# Designing a minibinder against ferric uptake regulation protein

The target is ferric uptake regulation protein from Silvanigrellales.

Target sequence: MTTSRRSGENLPKRAHLHKIFDEYLSQLGLRQTRQRKIILDAVLSSGRHVDAETIFNEVKKIDASIGLATIYRTLKMMTDSQILVERHFGGDRASFEFADLGNEHHDHLICNQCGEIVEFFDEGLERYQDLVAKNLGFNLKNHKMELFADCLASENCNRKNLK

Starting binder: NEYEKKLKSYLKQLEFILEDMGEDKQEYEREKDSSDKKELKKIIFLYKMLVKDYKETLKKAEKLIKKILQ

In silico complex, binder last:
Amino acid sequence: MTTSRRSGENLPKRAHLHKIFDEYLSQLGLRQTRQRKIILDAVLSSGRHVDAETIFNEVKKIDASIGLATIYRTLKMMTDSQILVERHFGGDRASFEFADLGNEHHDHLICNQCGEIVEFFDEGLERYQDLVAKNLGFNLKNHKMELFADCLASENCNRKNLK
Amino acid sequence: NEYEKKLKSYLKQLEFILEDMGEDKQEYEREKDSSDKKELKKIIFLYKMLVKDYKETLKKAEKLIKKILQ
């Protein structure tokens, strides 16, 4: 059965994400710093989509001495620890979104016409992915999937201009 | 006082930037021979940003030290 949800709903608990990040840092022998906590809190207070420029501007209001490099690196650590999923890194702007960390897991369907992102979960597709990995000799631990598609009502995209 | 509080913040930030540079260098050594260059590009990009932030933060700390010593 396929389920879907609007972007930004059912964000993970703040305490759970702090625990994940602390465990990641400890595993690498790294210290949790005040700067990293400020950045993490700013990310947790944002919507589902995380923009590095927006985070920098919010963090600067709290501690102006926190540089952009520290923000980018902390966002990369959050991606490496699977708190965030990278959508774009480098260039003019870096952007991310929250990963599915608890029992709630979802993939993304992206409309080629309007850019809308539909989060979905399909139990059968998940099982098939596991089977494919197992048949190749692997235990599937994680995956990231983006489907790019056109709306069925492409001339009047149902997400924006339904008739 | 406010100047001393701000200076402590800059000095702590310099300490963390140096730690981040060390971590980045270790990651570079692990990735430099990888066939996938995407991670290597990110590591180099971040190192360049860290150097820039270090220089900027150091200048701010030096300016405050001069004010405190007046």
């Amino acid at each position: 059965m396929t389920t879907s949800r609007r972007s930004g709903e059912n964000l993970p608990k703040r305490a759970h994400l702090h625990k994940i990040f602390d465990e990641y840092l400890s595993q690498l022998g790294l210290r949790q710093t005040r700067q990293r906590k400020i950045i993490l809190d700013a990310v947790l207070s944002s919507g589902r989509h995380v923009d590095a420029e927006t985070i920098f501007n919010e963090v600067k209001k709290i501690d102006a001495s926190i540089g952009l490099a520290t923000i980018y690196r902390t966002l990369k650590m959050m991606t490496d620890s699977q708190i965030l999923v990278e959508r774009h890194f480098g260039g003019d702007r870096a952007s991310f979104e929250f990963a599915d960390l608890g029992n709630e897991h979802h993939d993304h369907l992206i409309c080629n016409q309007c850019g809308e992102i539909v989060e979905f979960f399909d139990e059968g597709l998940e099982r098939y992915q596991d089977l494919v990995a197992k048949n190749l000799g692997f235990n599937l631990k994680n995956h990231k999937m983006e489907l790019f598609a056109d709306c069925l009502a492409s001339e009047n995209c149902n997400r924006k201009n339904l008739k | 006082n406010e100047y001393e509080k701000k200076l402590k913040s800059y000095l702590k930030q310099l300490e963390f930037i140096l730690e981040d540079m060390g971590e980045d260098k270790q990651e570079y050594e692990r990735e430099k021979d990888s066939s996938d260059k995407k991670e290597l590009k990110k590591i180099i990009f971040l190192y360049k940003m860290l150097v820039k932030d270090y220089k900027e933060t150091l200048k701010k700390a030096e300016k405050l030290i001069k004010k405190i010593l007046q």

All structures and binding effects here are computational predictions, with no experimental measurements behind them.

## Trial 1: p.Asp53Leu

Problem: How does the binder fare with leucine replacing Asp53 in its helix 2?

Solution: It scores below the starting design, which remains the running best. Asp53 hydrogen-bonds to the backbone of target Leu68 and Ala69. A leucine side chain cannot make such bonds, which may explain why the variant has no reliable pose.

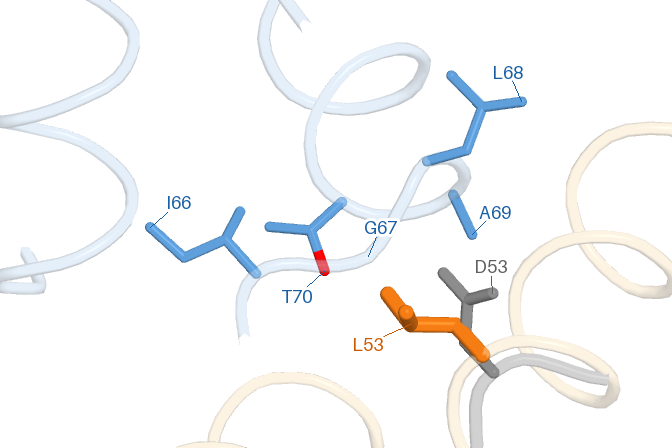
p.Asp53Leu is overlaid on the earlier pose near target Leu68 and Ala69, with the old side chain gray, the new one orange and target residues blue. Throughout, dashed lines are the polar contacts of just the one model drawn; a bond that most other predictions lack is treated as absent in the text.

## Trial 2: p.Asp53Met

Problem: What does the more flexible methionine do at this position?

Solution: The modelled interface deteriorates, so Asp53 stays. Again the binder cannot be placed with confidence. Flexibility apparently does not compensate for removing a carboxylate that bonds to the target backbone.

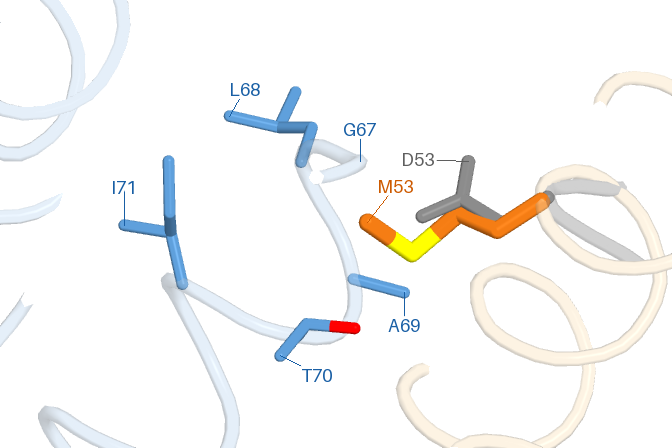
p.Asp53Met is overlaid on the earlier pose near target Leu68 and Ala69.

## Trial 3: p.Lys8Glu, p.Ser9Thr, p.Gln13Lys

Problem: What follows from these three changes early in helix 1?

Solution: The variant is predicted to bind better and becomes the running best. Binder Ser9 and Gln13 only graze target Ser65, whereas Thr9 packs against target Ala64 and Ser65, and binder Lys13 and Phe16 also meet that serine. Position 8 has no stable contact either way. Threonine's extra methyl and lysine's long chain may cover this loop better, but no single change can be credited.

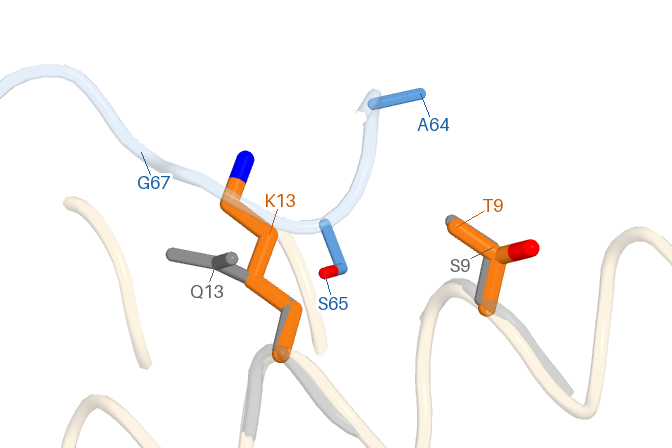
p.Gln13Lys and p.Ser9Thr appear near target Ala64 and Ser65, with the old binder overlaid on the new pose.

## Trial 4: p.Thr9Glu, p.Lys38Thr, p.Leu46Lys

Problem: What happens when these changes redistribute charge across both helices?

Solution: The variant scores far below the running best and is dropped. It has no dependable pose. Beforehand, binder Thr9 rests on target Ala64 and Ser65, binder Lys38 has no lasting partner, and binder Leu46 sits against target Tyr72, Arg73 and Phe89. Burying lysine beside that arginine could be costly, though its effect is not isolated.

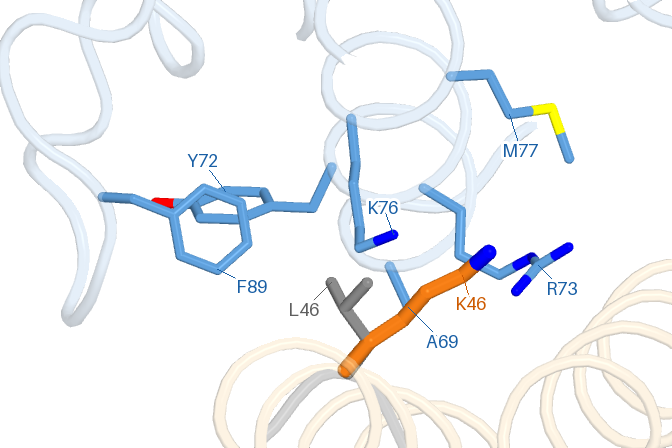
p.Leu46Lys is overlaid on the earlier pose among target Tyr72, Arg73, Lys76 and Phe89.

## Trial 5: p.Phe16Asn, p.Leu46Ile

Problem: How does a small amide in helix 1 combine with a leucine isomer in helix 2?

Solution: The modelled interface improves, and both changes are kept. Binder Asn16 retains phenylalanine's contact with target Gln35 but not Ser65. Binder Ile46 keeps target Tyr72, Arg73 and Phe89 and adds Lys76. Target Arg73 gains a salt bridge with binder Glu27 while losing contact with binder Leu50. Isoleucine's branching may fit better, but either change could be responsible.

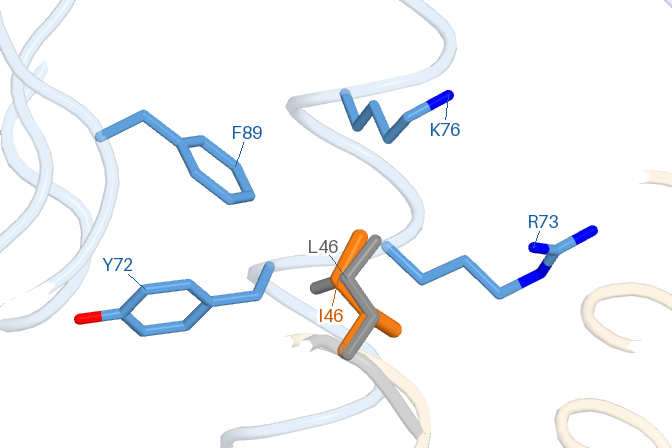
p.Leu46Ile is shown among target Tyr72, Arg73, Lys76 and Phe89.

## Trial 6: p.Asp53Ser

Problem: What is the effect of a small, polar serine at binder position 53?

Solution: Predicted binding is much worse, and Asp53 stays. Its bonds to the backbone of target Leu68 and Ala69 vanish, serine finds no stable partner, and binder Asp20 loses its salt bridge to target Arg36. Together with leucine and methionine, this suggests that the site needs aspartate's reach and charge.

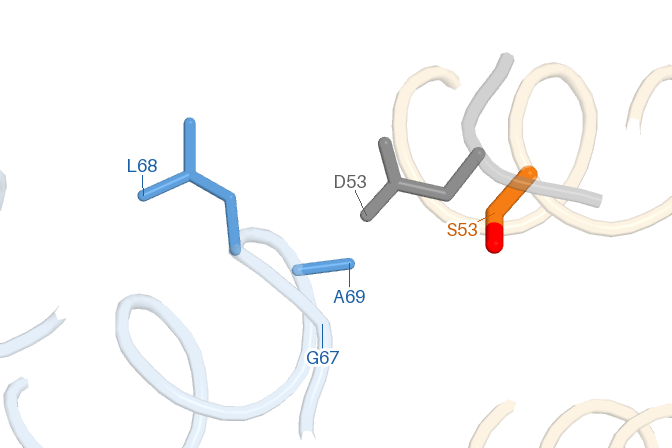
p.Asp53Ser is shown near target Gly67, Leu68 and Ala69.

## Trial 7: p.Lys42Trp

Problem: How does a bulky tryptophan fare at position 42 in helix 2?

Solution: It scores far below the running best and is discarded. Binder Lys42 lies against target Lys76 and Phe89 and forms a salt bridge with Glu86. Tryptophan touches all three plus target Tyr72 and Phe96, but a hydrogen bond replaces the bridge. Binder Ile46 also loses target Phe89. Charge and fit here seem to outweigh extra contact, even though binder Lys38 now pairs with target Glu86.

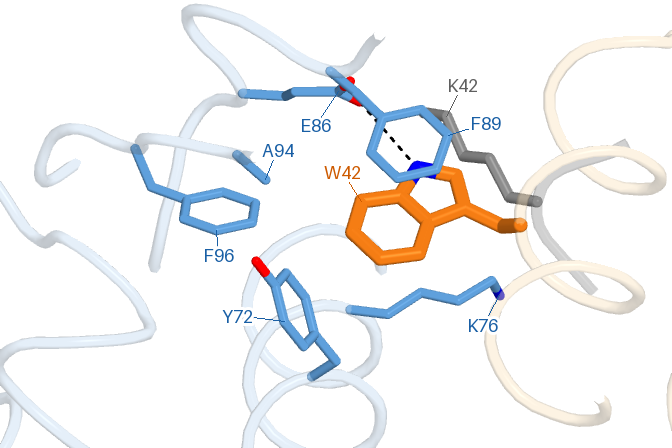
p.Lys42Trp is shown with target Tyr72, Lys76, Glu86, Phe89 and Phe96.

## Trial 8: p.Asp24Glu, p.Met49Leu

Problem: What comes of one conservative change in each helix?

Solution: The modelled interface deteriorates sharply, so neither is kept. Binder position 24 still pairs with target Arg73, and binder position 49 still meets target Leu68, Ala69 and Tyr72, so their own contacts do not explain the result. Elsewhere, binder Asp20 switches its bridge from target Arg36 to Arg73, binder Glu27 loses target Arg73, and binder Ile46 loses target Lys76. Altered length or branching may disturb neighbours.

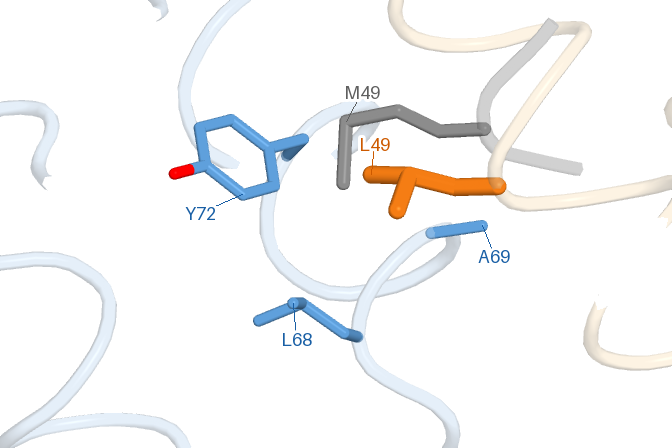
p.Met49Leu is shown beside target Leu68, Ala69 and Tyr72.

## Trial 9: p.Asp24Thr

Problem: What happens when this helix 1 aspartate becomes a neutral threonine?

Solution: Predicted binding is about the same, and Asp24 stays. A hydrogen bond replaces the salt bridge to target Arg73. The charge may be dispensable because other binder acids also pair with that arginine.

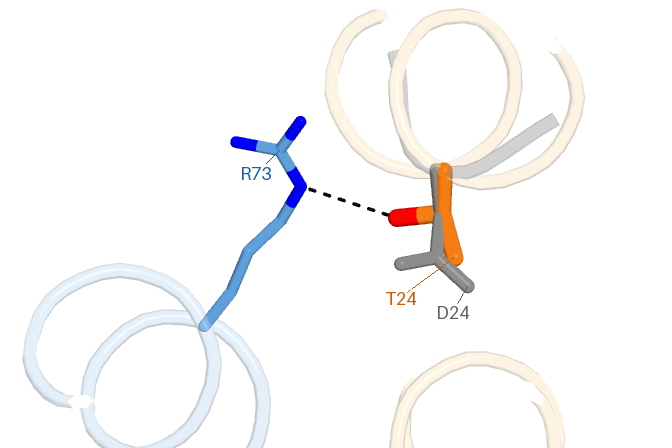
p.Asp24Thr is shown beside target Arg73.

## Trial 10: p.Glu39Asn

Problem: What happens when this helix 2 glutamate becomes a neutral asparagine?

Solution: The variant scores above the running best and replaces it. Binder Glu39 bridges to target Lys76 but sits near the negative target Asp80. Asparagine hydrogen-bonds to the same lysine, probably preserving a useful contact while relieving repulsion. Binder Phe45 also gains contact with target Gly91.

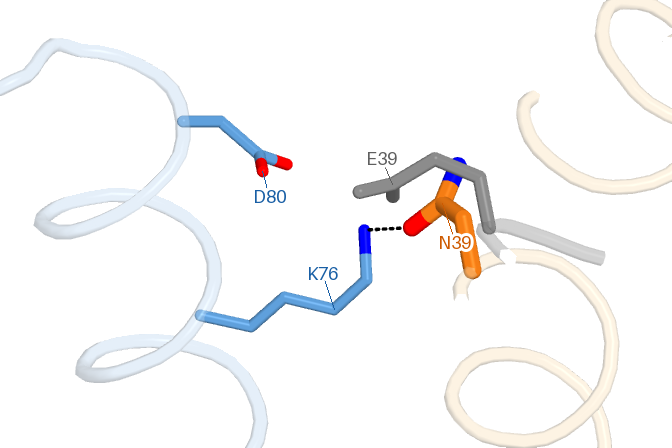
p.Glu39Asn is shown with target Lys76 and Asp80.

## Trial 11: p.Lys42Ser, p.Phe45Trp, p.Leu50Arg

Problem: How does helix 2 respond to one smaller and two larger side chains?

Solution: The variant is predicted to bind far worse and is set aside. Its pose is uncertain, so only the old contacts offer clues. The changes remove the charge facing target Glu86, enlarge the ring against target Tyr72, Phe89 and Gly91, and put a charge where leucine meets target Ala69. Any of these could contribute.

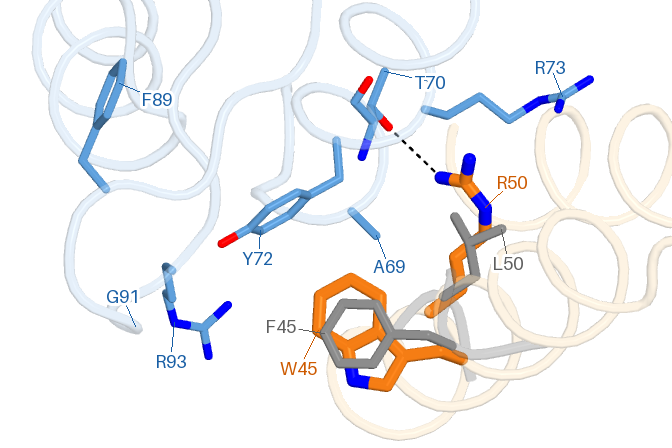
p.Phe45Trp and p.Leu50Arg are shown with target Ala69, Tyr72, Arg73 and Phe89.

## Trial 12: p.Asp24Thr, p.Phe45Ala

Problem: What results from pairing threonine in helix 1 with alanine in helix 2?

Solution: The modelled interface deteriorates, and the pair is dropped. Binder Thr24 again hydrogen-bonds to target Arg73. Alanine gives up the ring's packing against target Tyr72, Phe89 and Gly91. Binder Lys42 and Ile46 both lose target Phe89, and the isoleucine also loses target Tyr72. Since p.Asp24Thr alone is neutral in trial 9, the missing ring is the likelier cause.

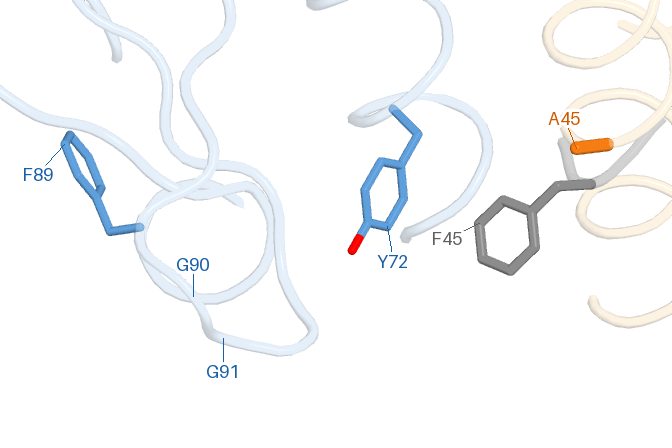
p.Phe45Ala is shown near target Tyr72, Phe89, Gly90 and Gly91.

## Trial 13: p.Glu19Tyr, p.Lys42Asp, p.Ile43Tyr

Problem: What do a tyrosine in each helix and a charge reversal produce?

Solution: The combination scores far below the running best, which stands. Binder position 19 trades a salt bridge with target Arg31 for packing against Thr33. Binder Asp42 bridges to target Lys76 instead of Glu86, and binder position 43 loses its faint touch on target Lys76. Despite new contacts elsewhere, binder Asp20 and Glu27 lose their bridges to target Arg36 and Lys76, respectively. Disrupted charge pairing is a plausible shared cause.

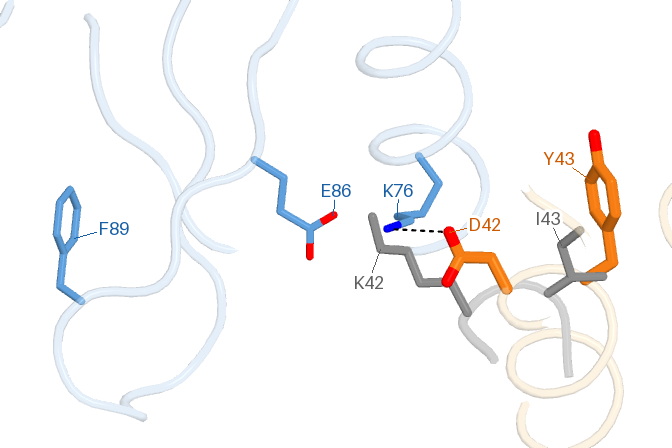
p.Lys42Asp and p.Ile43Tyr are shown with target Lys76, Glu86 and Phe89.

## Trial 14: p.Lys13Gln, p.Asp24Thr, p.Asp53Ser

Problem: What if three charged binder residues become neutral and polar?

Solution: Predicted binding is far worse, and none is retained. Binder Gln13 adds a hydrogen bond to the target Ala64 backbone, and binder Thr24 bonds to target Arg73. Binder Ser53, however, merely brushes target Ala69, losing the backbone bond, and packing on target Phe89 and Gly91 recedes. Trial 6 makes serine the leading suspect.

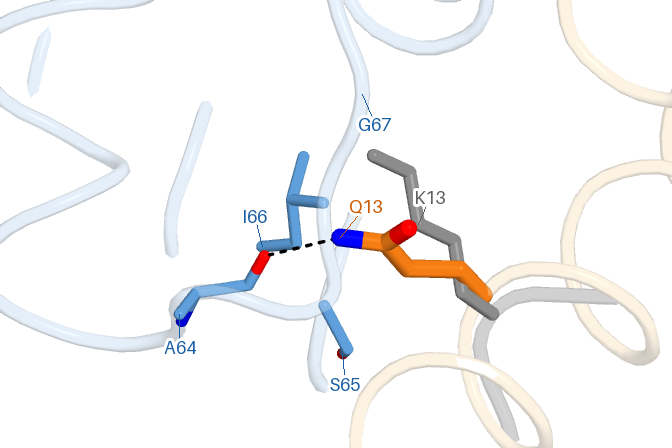
p.Lys13Gln is shown beside target Ala64 and Ser65.

## Trial 15: p.Lys41Arg

Problem: What does exchanging one positive residue for another do here in helix 2?

Solution: The variant scores about level with the running best, so Lys41 stays. Neither side chain steadily engages the target, which probably explains the tolerance.

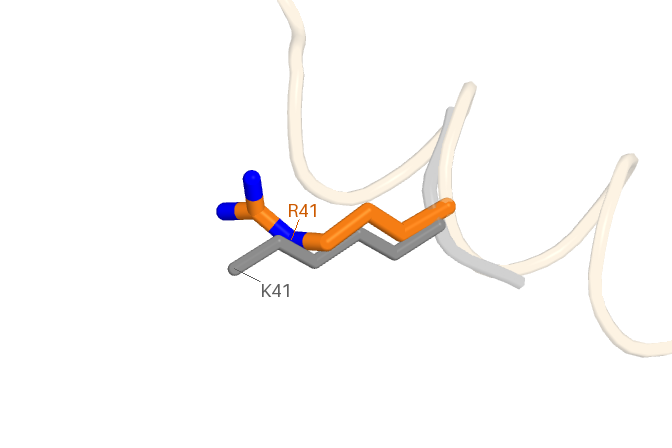
p.Lys41Arg is shown with no target residue close enough to draw.

## Trial 16: p.Gln26Ala

Problem: What does trimming this helix 1 glutamine to alanine do?

Solution: The modelled interface is essentially unchanged, and Gln26 stays. Neither residue has a lasting target contact. Binder Asn16 picks up target Gln35 without evident benefit.

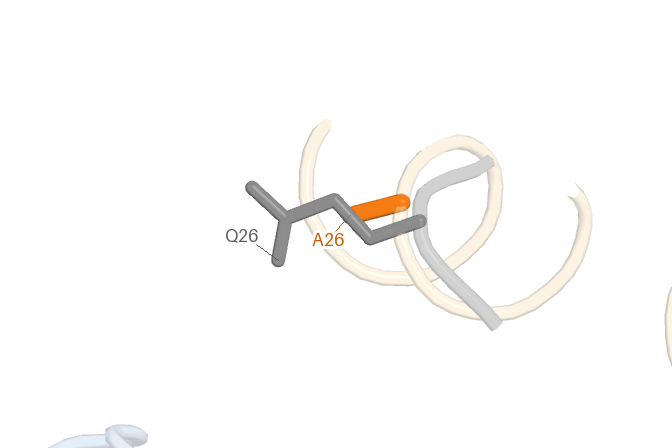
p.Gln26Ala is shown with no target residue nearby.

## Trial 17: p.Lys13Leu, p.Lys38His, p.Ile43Tyr

Problem: How does leucine in helix 1 combine with two rings in helix 2?

Solution: The variant is predicted to bind worse and is not adopted. Binder Leu13 keeps target Ser65 and adds Ile66, binder Tyr43 packs against target Lys76 where isoleucine only grazes it, and position 38 remains unengaged. Meanwhile, binder Glu27 leaves target Lys76 and Asp80, and binder Phe45 loses target Gly91. The lost bridge and packing may outweigh the gains.

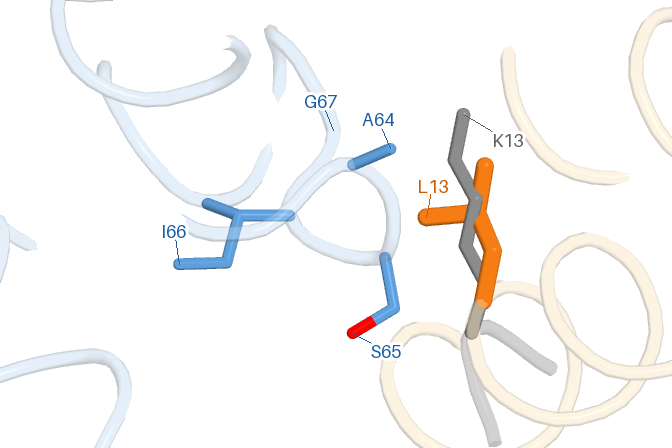
p.Lys13Leu is shown near target Ser65 and Ile66.

## Trial 18: p.Lys42Phe

Problem: How does phenylalanine fare at binder position 42?

Solution: The modelled interface deteriorates greatly, so Lys42 stays. The ring keeps target Lys76 and Phe89 and adds Tyr72, but cannot form a salt bridge with Glu86. As with tryptophan, binder Ile46 loses target Phe89, suggesting that an aromatic here both removes a useful charge and disturbs adjacent packing.

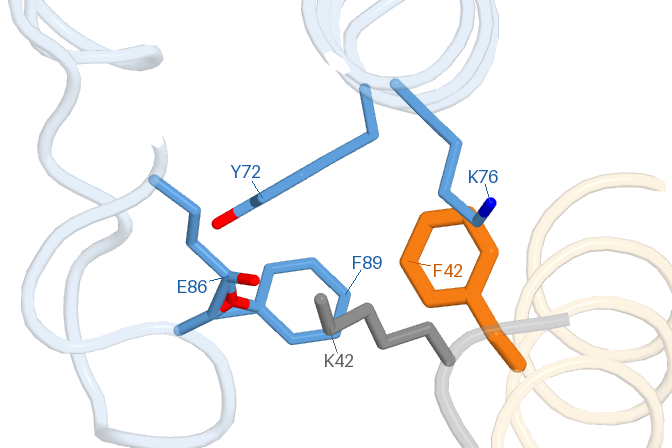
p.Lys42Phe is shown with target Tyr72, Lys76, Glu86 and Phe89.

## The design with p.Lys8Glu, p.Ser9Thr, p.Gln13Lys, p.Phe16Asn, p.Glu39Asn and p.Leu46Ile

The overall best carries the changes from trials 3, 5 and 10. It scores far above the start, and its interface is predicted with confidence.

Final binder: NEYEKKLETYLKKLENILEDMGEDKQEYEREKDSSDKKNLKKIIFIYKMLVKDYKETLKKAEKLIKKILQ

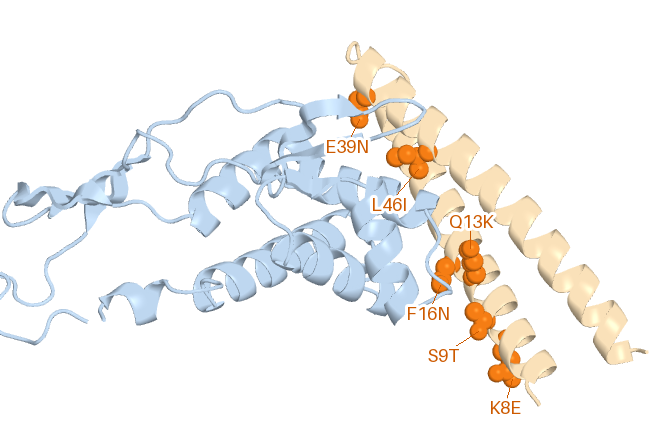
The final complex shows the target in pale blue and the binder in pale orange, with side chains that differ from the start as orange spheres.

## What this target wants from a binder

On helix 2, the predictions favor Asp53 against the backbone of target Ala69, and binder Lys42 opposite target Glu86. Alongside these, binder Phe45, Ile46, Met49 and Leu50 form a hydrophobic face over target Ala69, Tyr72 and Phe89. At binder position 39, neutral asparagine suits the neighbouring opposite charges of target Lys76 and Asp80.

On helix 1, the favored design presents acidic Glu19, Asp20, Glu23 and Glu27 to target Arg31, Arg36, Arg73 and Lys76, while binder position 24 accepts aspartate or threonine. Binder Thr9 and Lys13 cover the target's Ser65 loop, although their support comes from combined changes.

The predictions argue against hydrophobic residues or serine at binder position 53, aromatics at 42 and, less directly, removing the ring at 45 or placing lysine at 46. Even the conservative pairing of p.Asp24Glu with p.Met49Leu is disfavored. Overall, they favor preserving the key charge pairs and the packing around target Phe89 over simply adding contacts.